Interviewer: The target is a galectin from Unidentata, possibly a single domain of it: MDPVLGSALIDPWTRFHAKPMNGLVATDFVLMHGDTVQVKGRISPDAKDFVVHLGRDRDNLILHFNARFDYQTDENTILNTIVCNSLQDSVWGKEQRITDFPFEQGAKVQLSFIFLSAEIKVKLAEGHEFTFPNRLGLKTISYIKVEGDFRIRALKFL

The starting design is an 82-residue minibinder: MERRVISIEVDSEEDVEDALEQLLELFPDYNGLPAKNVKLRKSESGNTYRLELTYGDGDDDDDDSSRNLRIREQAKEALRSQ

Co-folded model of the target and the binder:
Amino acid sequence: MDPVLGSALIDPWTRFHAKPMNGLVATDFVLMHGDTVQVKGRISPDAKDFVVHLGRDRDNLILHFNARFDYQTDENTILNTIVCNSLQDSVWGKEQRITDFPFEQGAKVQLSFIFLSAEIKVKLAEGHEFTFPNRLGLKTISYIKVEGDFRIRALKFL
Amino acid sequence: MERRVISIEVDSEEDVEDALEQLLELFPDYNGLPAKNVKLRKSESGNTYRLELTYGDGDDDDDDSSRNLRIREQAKEALRSQ
Repeated sequence: MDPVLGSALIDPWTRFHAKPMNGLVATDFVLMHGDTVQVKGRISPDAKDFVVHLGRDRDNLILHFNARFDYQTDENTILNTIVCNSLQDSVWGKEQRITDFPFEQGAKVQLSFIFLSAEIKVKLAEGHEFTFPNRLGLKTISYIKVEGDFRIRALKFL
Repeated sequence: MERRVISIEVDSEEDVEDALEQLLELFPDYNGLPAKNVKLRKSESGNTYRLELTYGDGDDDDDDSSRNLRIREQAKEALRSQ
């Protein structure tokens, strides 16, 4: 076993959460302006990407957040880039790309999504944050999905 | 009647009980609604499972400990039927 992971018998966090949850979907909660959803987990050692969706439902996302480590598109390879977008009635909006990328494959992370009236503030790590506009004009968020090469360990609504 | 559903994808059957404990820890209640029941479904891909925990108000005269024991037993029964 990996020596870092092998010390899990001493690490209360790893022992307490014997296996991180993967592919979490939560619906029908109510996140209001000023509220935060916090996602804790571990990025897979060979991660290609992971995704966080926030919105009203699967077809209406105030935020599609995609962290891309080694992601192939048409003829492009996207390395270490965050791509954000909105989805309204299943129609994608305009992409916003963030190249300040404080993620490492295999690392533990805590993501904070602060829901404000005009935007979502995304906190990736100490000193690393950006905003994404509330294009849909949502007054509440009631849907979150976390998928891809990311193992969830905790989800908190603050 | 209000209901709330929280679900997660689980990689294998052996992980279901641990995943349920983590869900119950994350969401001991949901806007004041107690956990009512749990379902285990194969995912849309068929390669993994979807664990669904439903919260709702209803005729529930059990305390939280008894309710959680019942939910855990539901998950075990669902595993046996896989």

How does it sit on the target?

Designer: The prediction cannot place it with any certainty. All structures and outcomes here are computed, and none has been confirmed by experiment.

Interviewer: The first trial puts phenylalanine in place of Glu44, in a binder loop. What happens?

Designer: It ranks about the same. Trading an acid for an aromatic ring leaves the binder without a settled position, so the starting design remains the baseline, the best so far.

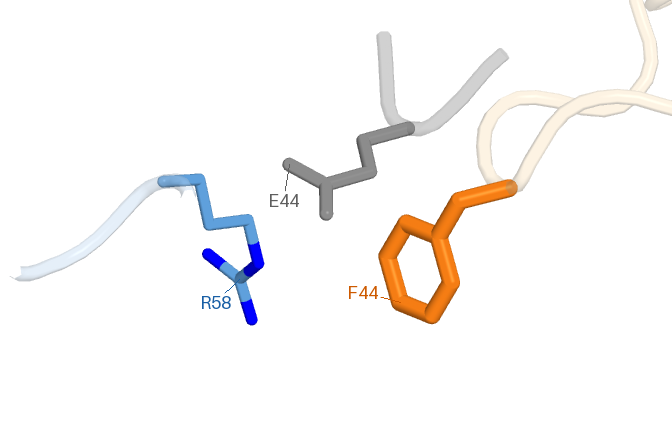
Phenylalanine in place of Glu44, shown with target Arg58; the old side chain is gray, the new one orange and target residues blue. Each close-up shows one of several predicted models, with close polar atoms joined by dashes; the description keeps to bonds found in a majority of the models.

Interviewer: What about valine in place of Leu23, in the binder's first helix?

Designer: That is predicted to be neutral and is not kept. The shorter side chain grazes target Met21, apparently too lightly to matter.

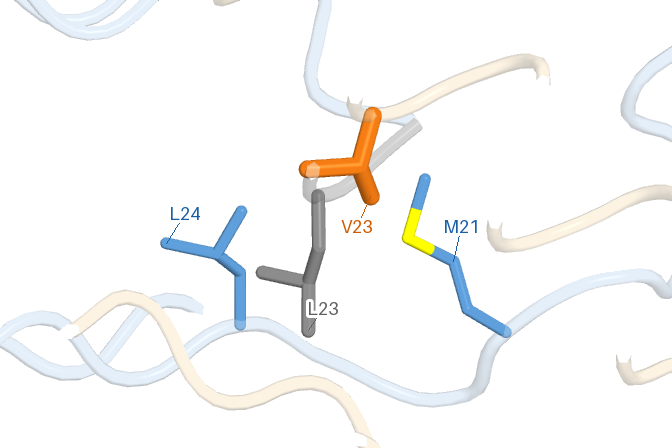
Valine in place of Leu23, with target Met21 and Leu24.

Interviewer: And isoleucine in place of Ala19, in the same helix?

Designer: The ranking hardly moves, and the baseline stays. Even with the added hydrophobic bulk, the binder has no reliable placement.

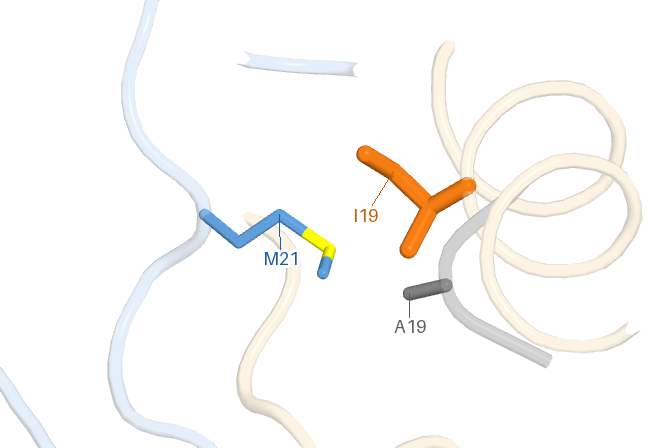
Isoleucine in place of Ala19, with target Met21.

Interviewer: How does arginine in place of Leu23 fare alongside proline in place of Tyr30, a loop residue?

Designer: The pair ranks worse and is dropped. One swap adds charge, while the other removes a ring capable of broad packing and restricts the backbone. With no dependable pose before or after, contacts cannot tell us which matters.

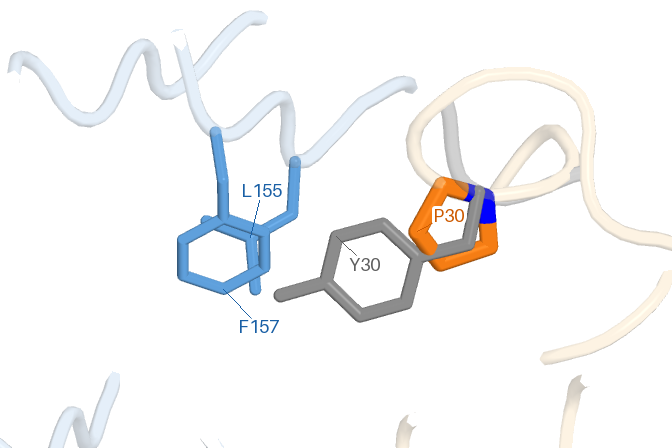
Proline in place of Tyr30, with target Leu155 and Phe157 and the old binder laid onto the new pose.

Interviewer: What does tyrosine in place of Asp15 do in the first helix?

Designer: It ranks level with the baseline and is set aside. A large aromatic group instead of a short acid leaves the docking uncertain.

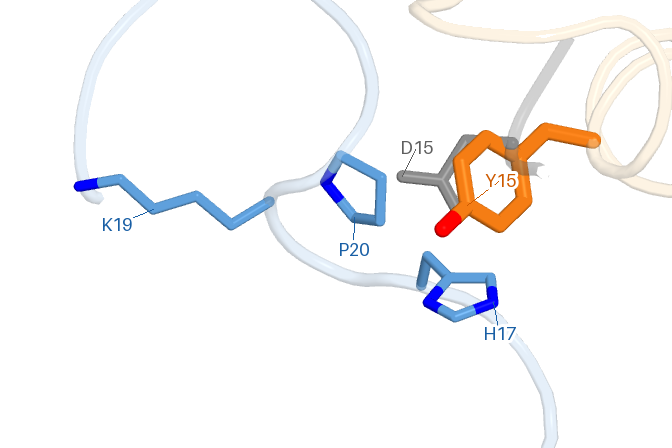
Tyrosine in place of Asp15, with target His17, Lys19 and Pro20.

Interviewer: And asparagine in place of Asp11, in the loop before that helix?

Designer: This ranks better and becomes the baseline. Asn11 makes no consistent contact with the target, so its own contacts do not explain the gain, though removing a negative charge may help. The binder now has a discernible pose, with its first strand running along the target strand that holds Val25.

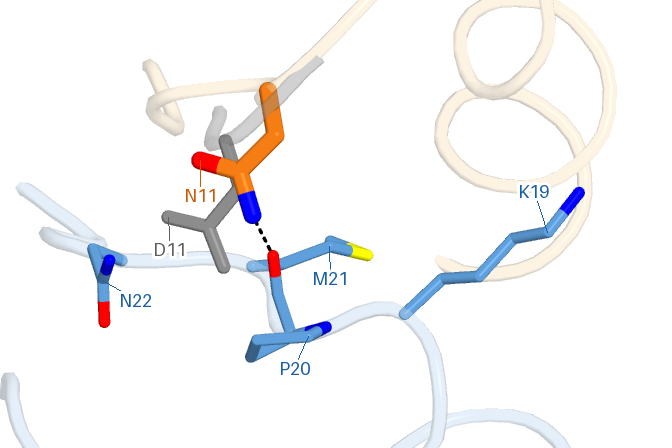
Asparagine in place of Asp11, with target Lys19, Pro20, Met21 and Asn22.

Interviewer: In that first binder strand, what comes of aspartate in place of Glu9?

Designer: It ranks lower, so glutamate stays. Glu9 only brushes target Asn22 and Gly23, yet shortening it makes the pose uncertain again. The charge is unchanged, which suggests that reach or aspartate's weaker preference for strands is involved.

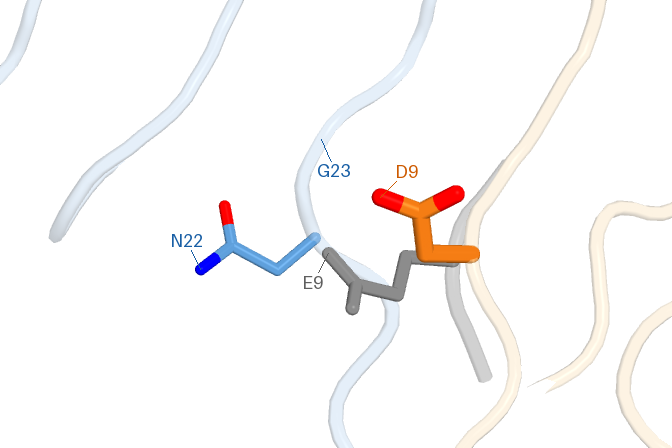
Aspartate in place of Glu9, with target Asn22 and Gly23.

Interviewer: Suppose aspartate in place of Glu9 comes with methionine in place of Tyr30?

Designer: Together they are predicted to be neutral, and neither is kept. Asp9 has no lasting contact, while Met30 rests against target Phe157 as tyrosine does. Binder Phe27 gains packing with target Ala154, but binder Glu44 loses its salt bridge to target Arg58, and binder Arg50 its hydrogen bond to target Gly23. Since Asp9 alone ranks lower, methionine seems to compensate.

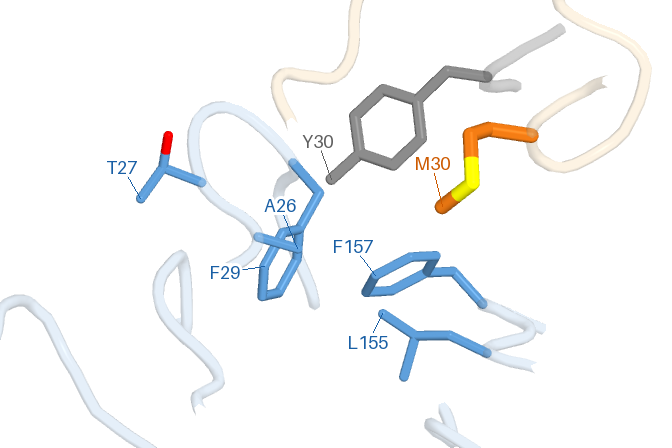
Methionine in place of Tyr30, with target Ala26, Phe29, Leu155 and Phe157.

Interviewer: What about aspartate in place of Ser7 with glycine in place of Asp15?

Designer: That ranks far worse and is discarded. In the baseline, Ser7 pairs backbone to backbone with target Val25, and Asp15 lies against target Lys19 in a salt bridge. Afterward, no clear pose remains. Aspartate may weaken the strand and glycine the helix, but the trial cannot separate them.

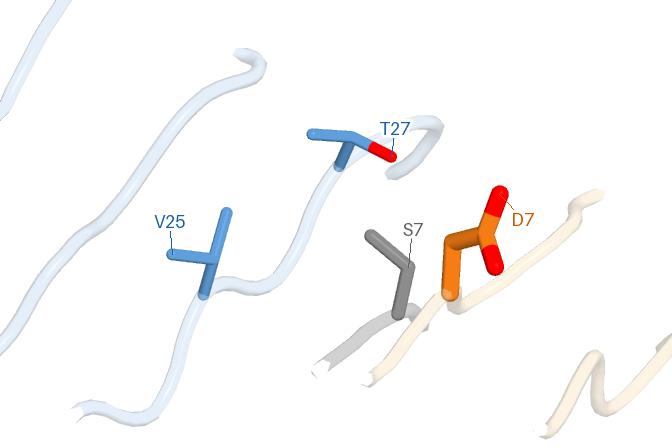
Aspartate in place of Ser7, with target Val25 and Thr27.

Interviewer: And arginine in place of Glu9?

Designer: The swap is predicted to be deleterious, so the baseline holds. The light contact with target Asn22 and Gly23 gives way to an unsettled pose. Both a shorter acid and a long base rank lower here, so glutamate's combination of length and charge may matter.

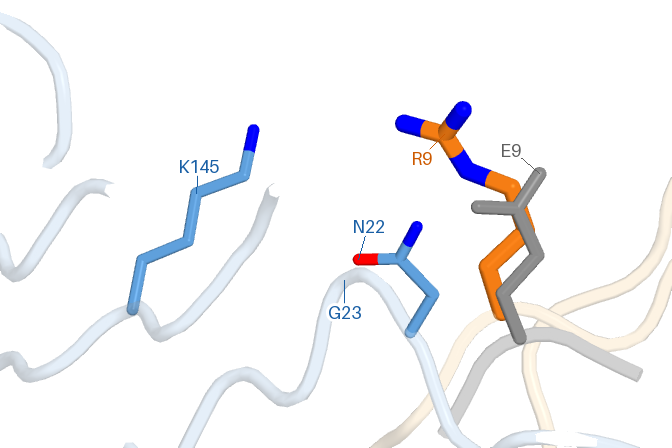
Arginine in place of Glu9, with target Asn22, Gly23 and Lys145.

Interviewer: On the same strand, how do leucine in place of Ile6 and threonine in place of Ile8 fare?

Designer: They rank far higher, and both join Asn11 in the baseline. Ile6 touches target Leu24, whereas Leu6 reaches Ala26 too. Ile8 lies against target Met21 and Leu24; Thr8 keeps Met21 and hydrogen bonds to the backbone of Gly23. Threonine plausibly suits this spot because it favors strands and offers a hydroxyl to the target's loop.

Elsewhere, binder Asn11 gains a hydrogen bond to target Asn22, and binder Asp15 and Asp18 settle against target Pro20, although binder Arg50 loses its bond to Gly23. Neither swap can take sole credit.

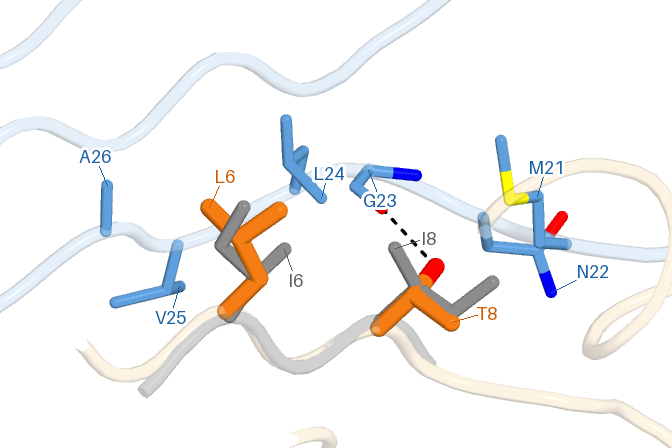
Leucine in place of Ile6 and threonine in place of Ile8, with target Met21 through Ala26.

Interviewer: What follows from glutamine in place of Pro34, in the binder's second strand?

Designer: The design ranks far better, and the swap is carried forward. Neither residue holds a contact with the target, so the effect looks indirect. Binder Glu21 now meets target Phe16, and binder Gln22 packs against target Pro12 and hydrogen bonds to its backbone, while binder Tyr30 leaves target Ala26. Removing proline's backbone constraint may let the helix seat more fully.

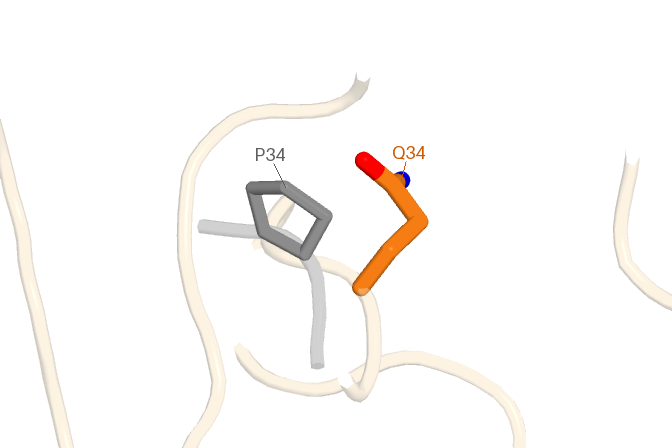
Glutamine in place of Pro34, with no target residue near enough to draw.

Interviewer: And leucine in place of Met1, at the binder's amino terminus?

Designer: It ranks far lower, and methionine stays. Neither side chain engages the target steadily. Binder Glu9 gains packing with target Asn22, but binder Tyr30 loses target Leu155, and binder Asn31 loses its hydrogen bonds to the backbone of Leu155 and Phe157. Those losses may account for the drop, though how the swap causes them is unclear.

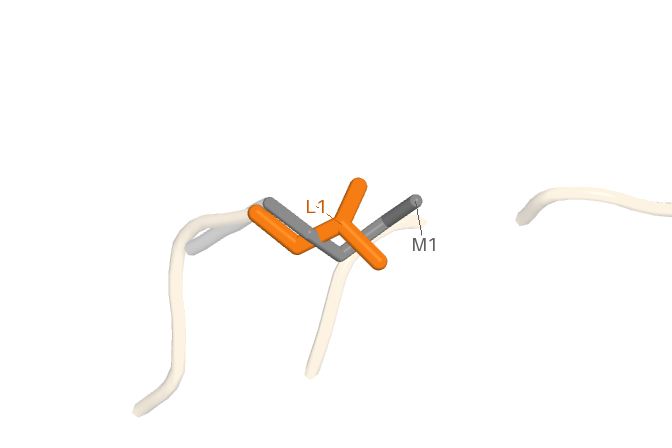
Leucine in place of Met1, with the old binder laid onto the new pose and no target residue near enough to draw.

Interviewer: What about threonine in place of Val5, in the first strand, with glutamine in place of Tyr30?

Designer: The pair is predicted to be strongly deleterious and is not kept. Thr5 preserves valine's backbone bond with target Thr27 and adds a hydrogen bond to Asp28. Tyr30 packs against target Leu155 and Phe157, whereas Gln30 only skims them and Lys156. Binder Arg4 gains contact with Phe157, but the helix loses packing with target Phe16 and its bond to Pro12. Losing the aromatic ring may contribute, but this trial cannot divide the blame.

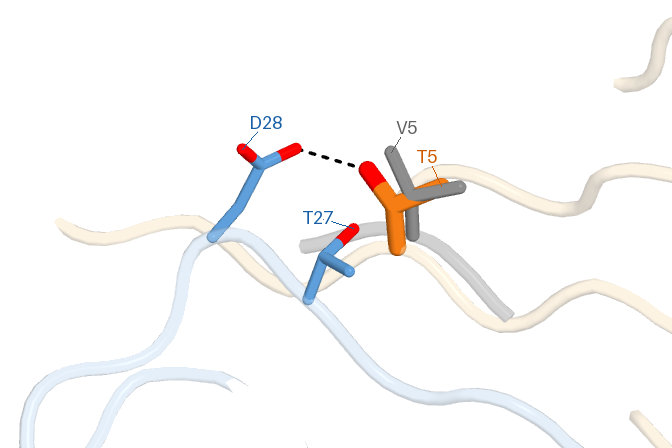
Threonine in place of Val5, with target Thr27 and Asp28.

Interviewer: How does glutamine in place of Asp29 do, in the loop after the helix?

Designer: It ranks worse, leaving the baseline unchanged. Neither residue has a stable target contact. Binder Val5 gains packing with target Asp28, while binder Gln22 and Leu26 lose packing with target Pro12 and Met21, respectively. The loop may influence how the helix sits.

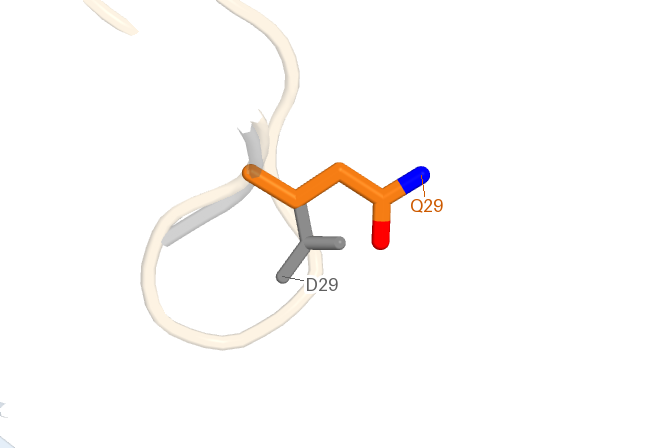
Glutamine in place of Asp29, with no target residue near enough to draw.

Interviewer: And threonine in place of Val5 by itself?

Designer: That ranks far worse, so valine stays. Again the backbone bond with target Thr27 survives and a bond to Asp28 appears. However, binder Thr8 and Gln22 lose their bonds to the backbone of target Asn22 and Pro12, respectively, and binder Glu21 leaves target Phe16. The new polar contact may pull the interface out of alignment. This swap suffices for a large drop, so the cost of Gln30 remains unknown.

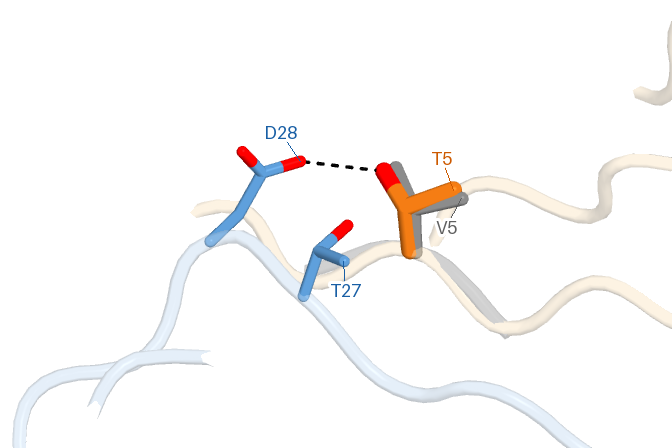
Threonine in place of Val5, with target Thr27 and Asp28.

Interviewer: What if threonine in place of Val5 comes with phenylalanine in place of Leu26, in the helix?

Designer: This also ranks far lower and is dropped. Thr5 bonds as before. Leu26 nestles against target Pro12, Trp13 and Met21, but Phe26 lies against Arg153 instead, and binder Gln22 and Glu25 lose their hold on Pro12. The ring may be too bulky for leucine's place, though Thr5 alone could explain the ranking.

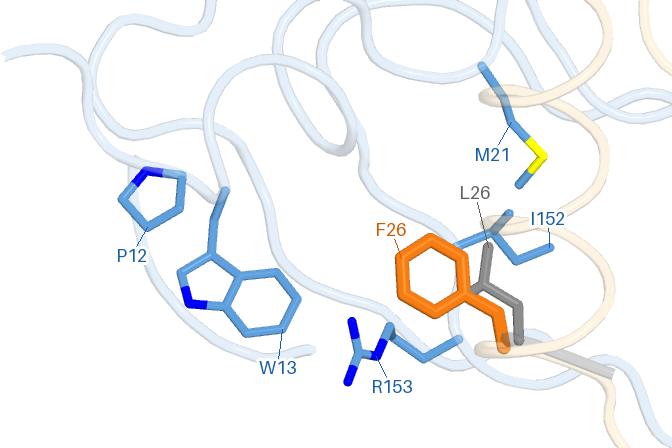
Phenylalanine in place of Leu26, with target Pro12, Trp13, Met21, Ile152 and Arg153.

Interviewer: And phenylalanine in place of Gln22, one helical turn earlier?

Designer: It is predicted to be deleterious, and glutamine is retained. Both residues pack against target Pro12, Trp13, Phe16 and Met21. The ring adds Pro20 but cannot make glutamine's hydrogen bond to the Pro12 backbone. Although binder Val5 gains target Asp28, binder Asp15 and Asp18 lose Pro20, and binder Glu21 loses Phe16. The extra bulk seems a poor trade for that bond and the neighboring contacts.

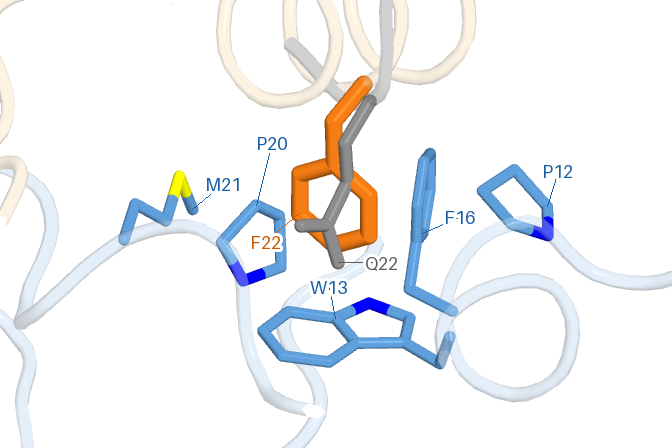
Phenylalanine in place of Gln22, with target Pro12, Trp13, Phe16, Pro20 and Met21.

Interviewer: What does valine in place of Tyr55 do, in the binder's third strand?

Designer: It ranks far worse and is not adopted. Neither residue makes a persistent target contact, yet the binder shifts. Its Arg4, Val5 and Asp15 gain packing with target Phe157, Asp28 and Lys19, respectively. Meanwhile its Glu9 loses a backbone bond with target Asn22, and its Asp15 and Asp18 lose target Pro20 and Phe16, respectively. Tyrosine may support the fold that presents the interface.

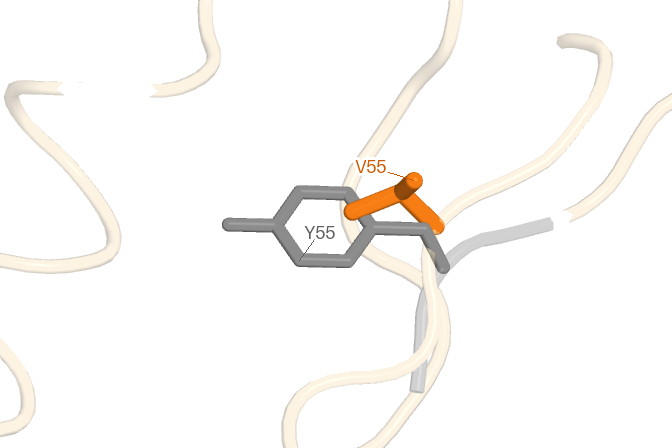
Valine in place of Tyr55, with no target residue near enough to draw.

Interviewer: Which design ranks highest overall?

Designer: The one carrying Leu6, Thr8, Asn11 and Gln34. It ranks far better than the start and has a confidently predicted interface: MERRVLSTEVNSEEDVEDALEQLLELFPDYNGLQAKNVKLRKSESGNTYRLELTYGDGDDDDDDSSRNLRIREQAKEALRSQ

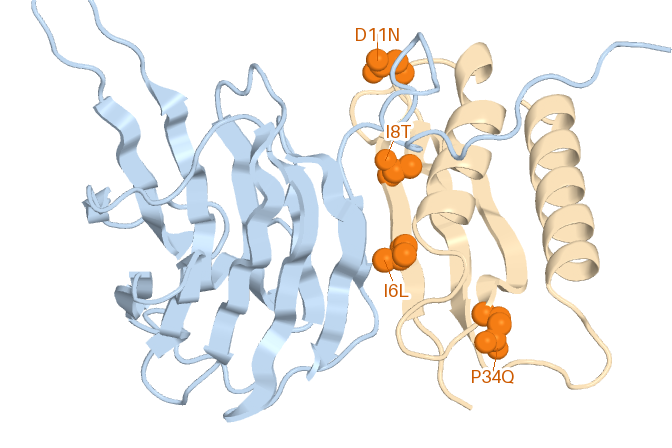
The final complex, with the target pale blue, the binder pale orange and side chains that differ from the start as orange spheres.

Interviewer: So what does this target want from a binder?

Designer: The predictions favor a strand that pairs with the target's backbone, joining binder Val5, Ser7 and Glu9 to target Thr27, Val25 and Asn22. Along it, they favor hydrophobic Leu6 against target Ala26 together with small, polar Thr8, which bonds to the backbone of target Asn22 and Gly23. The neutral amide of binder Asn11 also reaches Asn22.

Beside the strand, a helix covers target Pro12, Trp13, Phe16, Pro20 and Met21. There binder Gln22 combines packing with a hydrogen bond, and Leu23 and Leu26 supply aliphatic surface. In the following loop, aromatic Phe27 covers target Leu24 and Ala154, while binder Tyr30 and Asn31 meet target Leu155 and Phe157 through packing and hydrogen bonds. Methionine also appears acceptable at position 30. Salt bridges link binder Arg3, Glu25 and Glu44 to target Asp28, Arg15 and Arg58, respectively.

In the binder, the predictions disfavor threonine at position 5, aspartate or arginine at 9, and phenylalanine at 22. Away from direct contact, they prefer glutamine to proline at 34 and favor keeping Met1, Asp29 and Tyr55. Above all, they favor keeping strand, helix and loop seated together over adding one contact at the others' expense.